Interviewer: The target is ferrous iron transport protein A from Eubacteriales.

Target sequence: MLKLNECAIGGRYVVDSVQVDEGITRRLEALGVNEGTPVNILNKKGSGSVIIKVRGTRLALGKRLSDGITVREEHGV

Starting minibinder: GFPLNASYDKEEGLFYVEYSPGIPVIFTKKQAEELLEVAKTGKASYPLTPAEKAILKMYGEDAEEFFRRLLELQ

Modelled complex:
Amino acid sequence: MLKLNECAIGGRYVVDSVQVDEGITRRLEALGVNEGTPVNILNKKGSGSVIIKVRGTRLALGKRLSDGITVREEHGV
Amino acid sequence: GFPLNASYDKEEGLFYVEYSPGIPVIFTKKQAEELLEVAKTGKASYPLTPAEKAILKMYGEDAEEFFRRLLELQ
């Protein structure tokens, strides 16, 4: 399992867990960020922010959030 | 009015809309224009993404004003 900020730009992953504050978890779920959701990594910023595309919309997730989300490669490895 | 919690990045040509602290949703100009039309008419001619729905719901009756002001940031 990888943290979101460890993923490769251009890679496609699946959300494995969201381990952040409960209020933030619910907000991420409303945006479509749930266990099992496919995500594409579009970019990474020097601040640790990760730009992802999930369910057709781009999000920017700061370092604390991207450290708290784990993913797996879509096809196993 | 209400505070506009959003910005425009001229280099990328993208709008950053704060949904929750530290979670900006990013829209293209085309998406912002489409969402303005949805806010004005109350009707979407295409399937809205979860994030698009969430932003529209967050602003409710203020959504038209929000997207109009958002597009003015360009």
């Amino acid at each position: 399992m990888l943290k979101l900020n460890e993923c490769a730009i251009g890679g496609r992953y699946v959300v494995d867990s969201v381990q952040v504050d409960e209020g933030i978890t619910r907000r991420l779920e409303a945006l479509g960020v749930n266990e099992g959701t496919p995500v594409n990594i579009l970019n990474k910023k020097g601040s640790g922010s990760v730009i992802i595309k999930v369910r057709g919309t781009r999000l920017a997730l700061g370092k604390r959030l991207s450290d708290g989300i784990t993913v797996r490669e879509e096809h196993g490895v | 009015g209400f505070p506009l919690n959003a910005s425009y990045d001229k280099e990328e040509g993208l709008f950053y809309v704060e949904y929750s602290p530290g979670i900006p949703v990013i829209f293209t100009k085309k998406q912002a224009e489409e969402l303005l039309e949805v806010a004005k008419t109350g009707k979407a001619s295409y399937p809205l993404t979860p994030a698009e729905k969430a932003i529209l719901k967050m602003y409710g009756e203020d959504a038209e004003e929000f997207f109009r002001r958002l597009l003015e940031l360009q």

Designer: All structures and binding outcomes here are computed predictions, not measurements.

Interviewer: What does I23K/P50A/A51Y do to the binder?

Designer: The predicted effect is strongly negative, and no reliable pose emerges. Originally, strand residue I23 touches target L28 and L65, while helix residues P50 and A51 meet target L31, G32, R55 and T57. Lysine may suit those leucines poorly, but the substitutions cannot be separated.

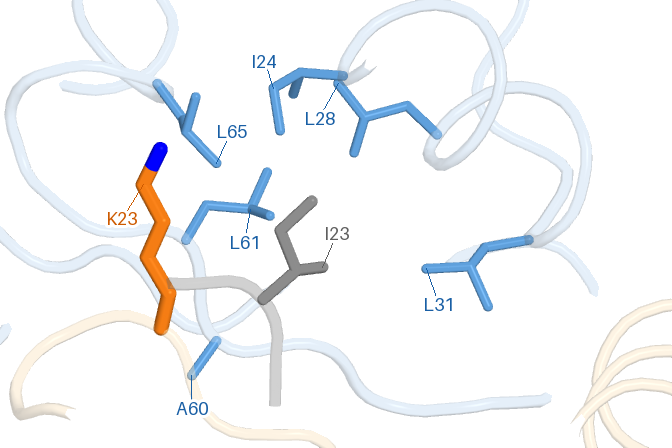
I23K overlaid on the parent pose near target L28 and L65, with the old side chain gray, the new orange and the target blue. Here and below, any dashes link polar atoms that lie close in one sampled model; a bond that most other predictions lack is treated as absent in the text.

Interviewer: And Y19L alone?

Designer: This is expected to be a much weaker binder. The binder's strand residue Y19 lies against target R27 and L31, whereas leucine leaves the complex uncertain. An aromatic face probably covers the arginine and leucine better.

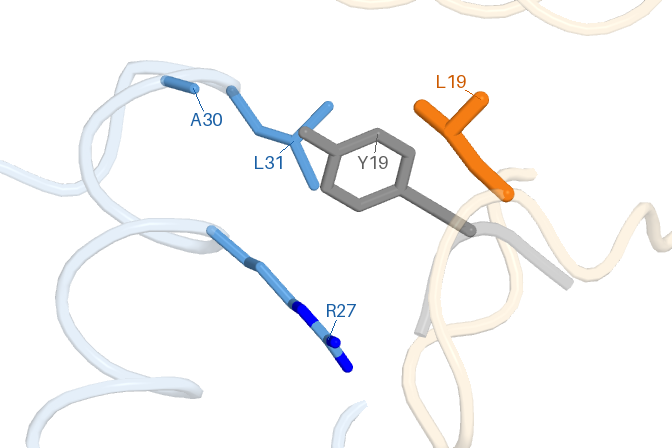
Y19L beside target R27 and L31.

Interviewer: What about P50D?

Designer: Its predicted effect is sharply negative. Like proline, aspartate touches target L31 and G32, and it forms a salt bridge with target R55. The cost of stripping water from a charge beside leucine may outweigh that pairing.

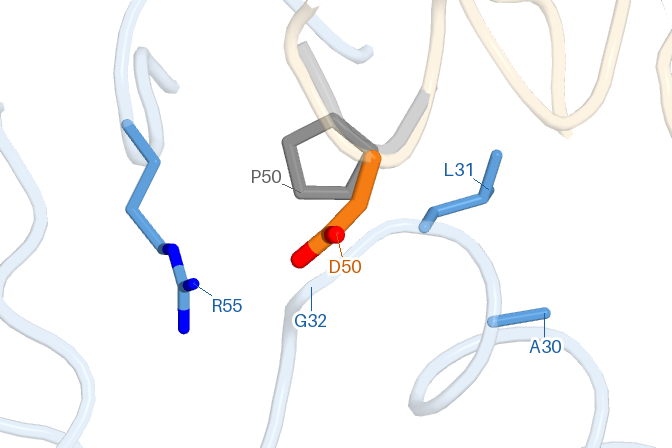
P50D near target L31, G32 and R55.

Interviewer: How does E12Y/Y19K/I26L fare?

Designer: Expect a far weaker binder, with no dependable pose. It removes loop residue E12's salt bridge to target K45 and the ring at 19. It also reshapes I26, which pairs backbones with target R58 and touches target I51, L59 and A60. Any of these could matter.

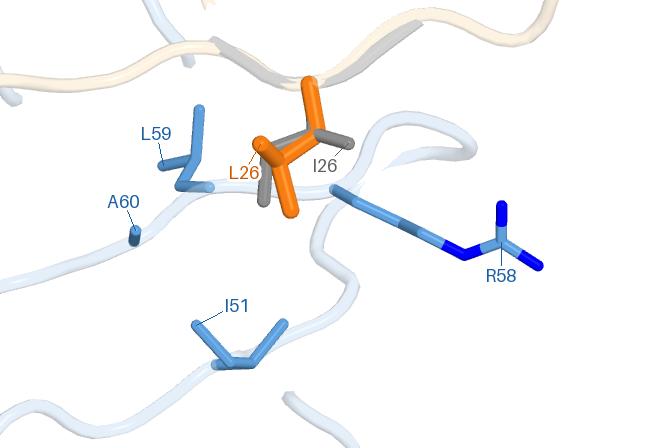
I26L overlaid on the parent pose near target I51, R58, L59 and A60.

Interviewer: What happens with E12D?

Designer: The predicted effect is positive, making this the parent sequence. The shorter acid keeps the salt bridge to target K45, and binder D9 joins in. Y19 gains hydrogen bonds with target R27, though V25 loses its packing and T49 its hydrogen bond. Two acids around one lysine may explain the gain.

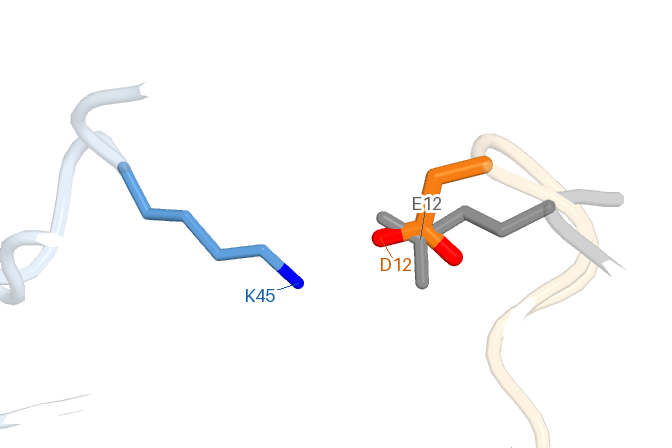
E12D beside target K45.

Interviewer: And Y19W/I23N/P50M?

Designer: It is expected to be a stronger binder and becomes the parent sequence. Tryptophan extends beyond target R27 and L31 to I24, L28 and L65. Binder N23 gives up target L28 but hydrogen-bonds to the backbone of target G62, and M50 rests on target G32 instead of L31. Broader nonpolar coverage plausibly helps, though no substitution is isolated.

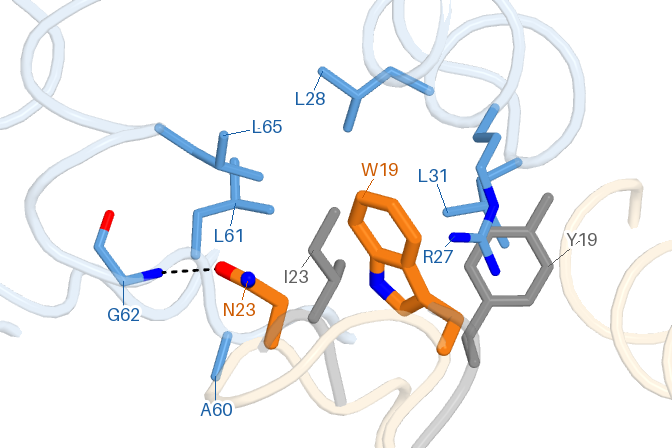
Y19W/I23N among target R27, L28, L31, G62 and L65.

Interviewer: What comes of W19Y/G22I/A54F?

Designer: A strongly negative predicted effect, with the pose unresolved. The ring at 19 shrinks, while bulk arrives at loop residue G22, which grazes target A60 and G62, and helix residue A54, which grazes target A30 and L31. Crowding is one possibility.

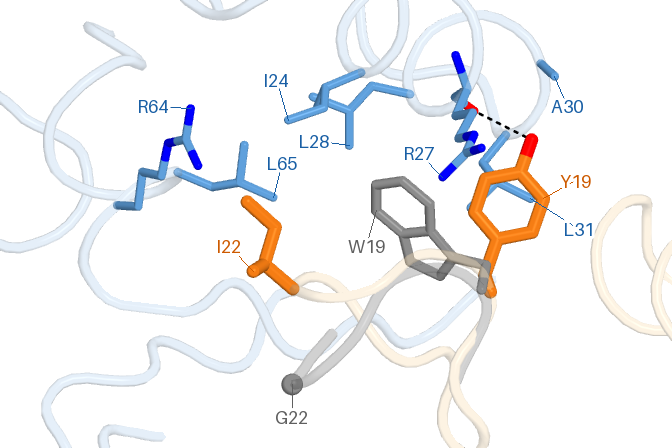
W19Y/G22I near target I24, R27, L28 and L65.

Interviewer: How about I26V/F27W/A51L?

Designer: This is expected to bind much more weakly, and its placement is uncertain. Valine shortens the side chain against target R58, while binder positions 27 and 51 both grow beside target T57, where space may be limited.

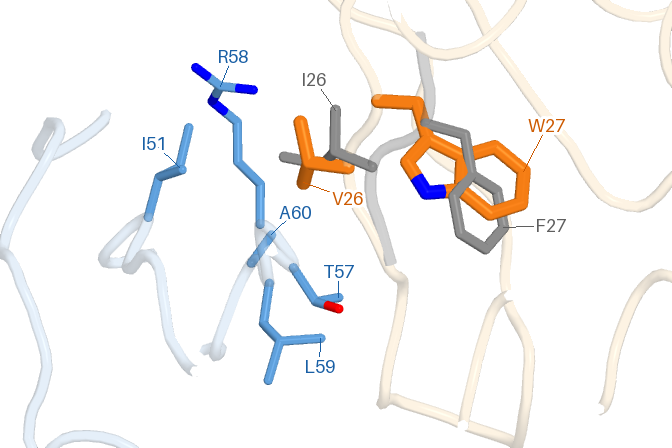
I26V/F27W near target T57, R58 and L59.

Interviewer: And I26L/T49S/A51L?

Designer: The predicted effect is heavily negative, without a trustworthy pose. In the parent, loop residue T49 touches target G56 and hydrogen-bonds to target T57. Serine retains the hydroxyl but loses a methyl, although either new leucine could equally be responsible.

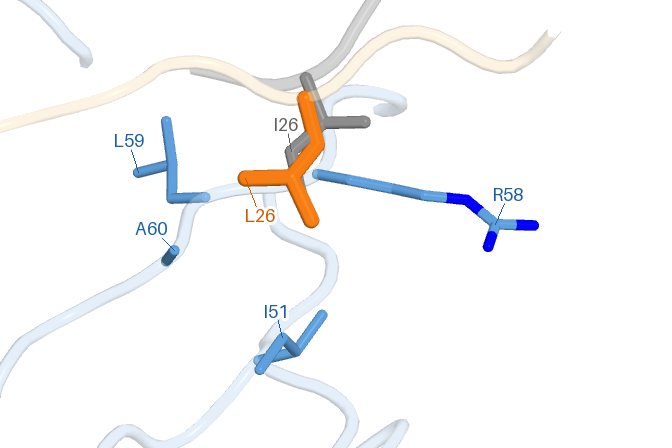
I26L near target I51, R58, L59 and A60.

Interviewer: What does M50T do?

Designer: It gives a much weaker predicted binder. Threonine keeps methionine's contact with target G32 and adds target L31, so the contacts don't explain the drop. A polar, beta-branched residue may sit poorly in this binder helix.

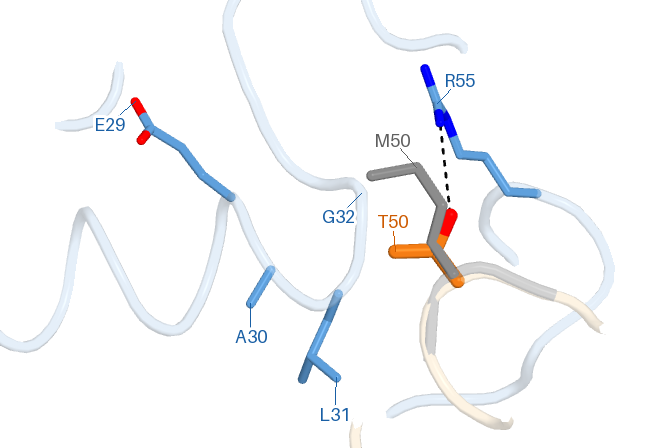
M50T beside target L31 and G32.

Interviewer: What about L14I/W19L/I26T?

Designer: The predicted effect is very negative, and no convincing complex forms. Strand residue L14 only brushes target R58, and threonine makes position 26 polar beside that same residue. Losing the ring over target R27 and L31 echoes Y19L, so it is a likely contributor.

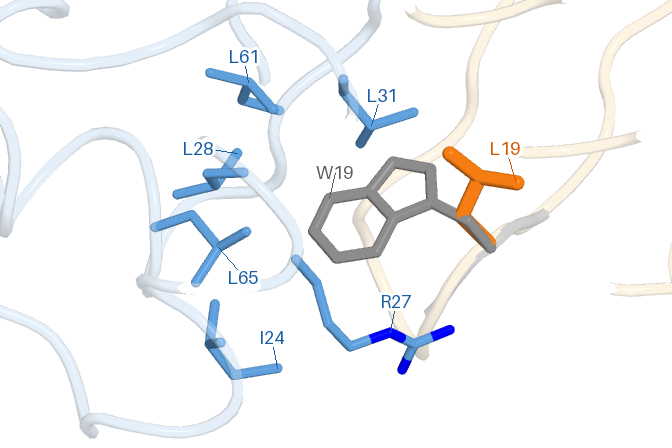
W19L overlaid on the parent pose near target R27, L28 and L31.

Interviewer: How does W19Y/P24F/M50T turn out?

Designer: We expect a far weaker binder. Tyrosine keeps target R27 and L31 but loses I24, L28 and L65. Binder F24 preserves proline's backbone hydrogen bond and packing with target A60. T50 again touches target L31 and G32, and its result alone suggests it contributes to the drop.

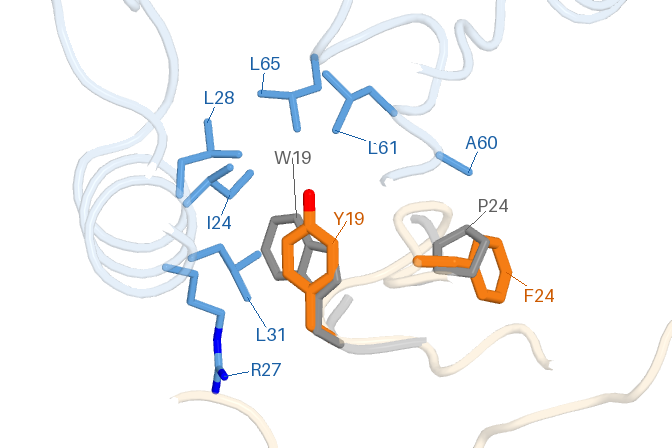
W19Y/P24F near target R27, L31 and A60.

Interviewer: And V25L/I26M/F27H?

Designer: Strongly negative is the prediction, with no settled pose. These binder residues run along target L59, R58 and T57, respectively. Replacing beta-branched valine and isoleucine, which favor strands, could loosen that pairing.

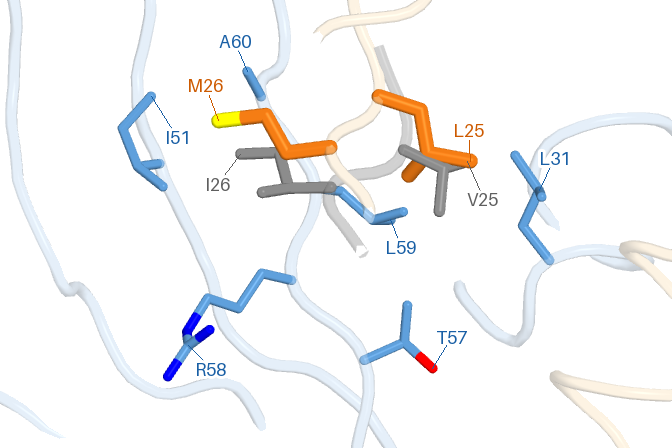
V25L/I26M overlaid on the parent pose along target T57, R58 and L59.

Interviewer: What is the effect of G22R/P24L/A51L?

Designer: The design is expected to be a much weaker binder, and its pose is unreliable. Side chains grow at 22 and 24, near target G62 and A60, and at 51, against target T57. Every enlargement of A51 so far accompanies a loss, but always alongside other substitutions.

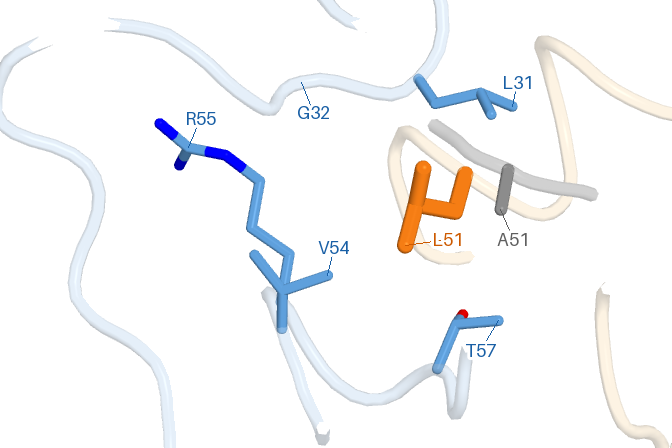
A51L near target R55 and T57.

Interviewer: What about N23H/V25L/M50R?

Designer: Its predicted effect is markedly negative. Histidine keeps the hydrogen bond to target G62, and arginine adds one to the backbone of target E29. However, binder L25 merely skims target L59, where valine nestles, and W19 loses target I24 and L65. Looser nonpolar packing may be the cost.

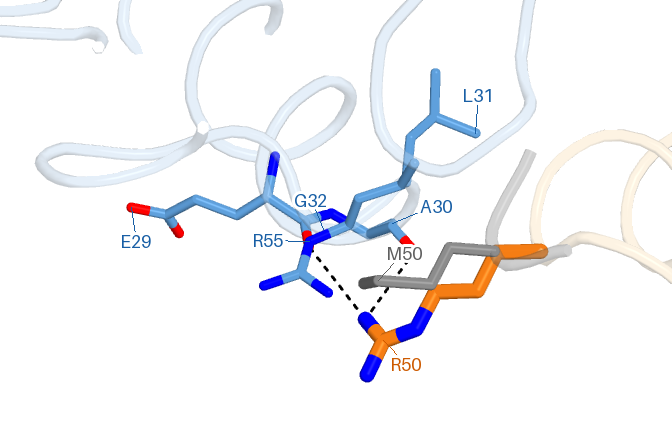
M50R near target E29, A30, L31 and G32.

Interviewer: And N23I/P24E/V25I?

Designer: The predicted effect is positive, and these substitutions are kept. Binder I23 trades the hydrogen bond to target G62 for packing against target L28 and L61, retaining L65. E24 keeps the backbone bond to target A60, and I25 reaches target L31 as well as L59. W19 withdraws from target I24, L28 and L65, while binder S20 hydrogen-bonds to target R27. The isoleucines plausibly fill the leucine-rich surface better, though credit cannot be divided.

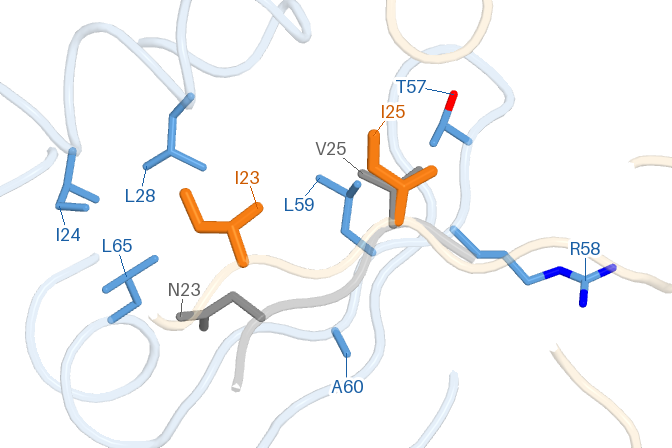
N23I/V25I near target L28, L59 and L65.

Interviewer: Which design is best overall?

Designer: That last one, which carries E12D/Y19W/P24E/V25I/P50M relative to the start. It is expected to be a much stronger binder than the starting design, with a confidently modelled interface.

Final sequence: GFPLNASYDKEDGLFYVEWSPGIEIIFTKKQAEELLEVAKTGKASYPLTMAEKAILKMYGEDAEEFFRRLLELQ

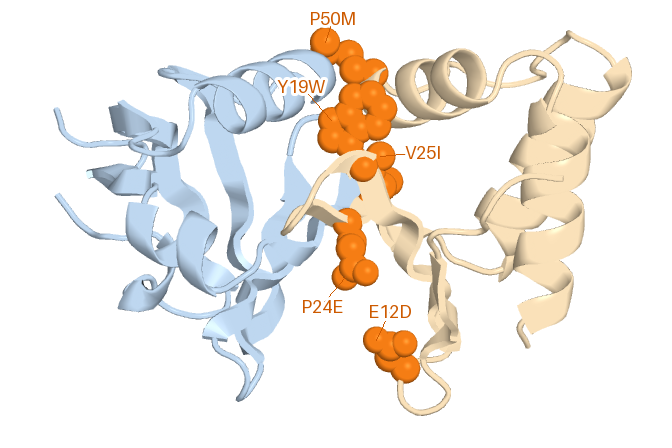
The final complex, with the target pale blue, the binder pale orange and side chains that differ from the start as orange spheres.

Interviewer: What does this target want from a binder?

Designer: The predictions favor a strand whose backbone, at binder positions 22, 24 and 26, pairs with target G62, A60 and R58. Isoleucines at 23, 25 and 26 cover the nonpolar surface, including target L28, L31, L59 and L65. Position 19 favors an aromatic ring over target R27 and L31, with tryptophan in the best design and S20 bonding alongside.

They also favor acids near target K45: aspartate beats glutamate at 12, although D9 makes the final salt bridge. Binder T49 and a small A51 meet target T57, while M50 covers target L31, G32 and R55.

The clearest things to avoid are leucine at 19 and aspartate or threonine at 50. Replacing I26, enlarging G22 or A51, and leucine at 25 also look unfavorable, but that evidence comes only from combined substitutions.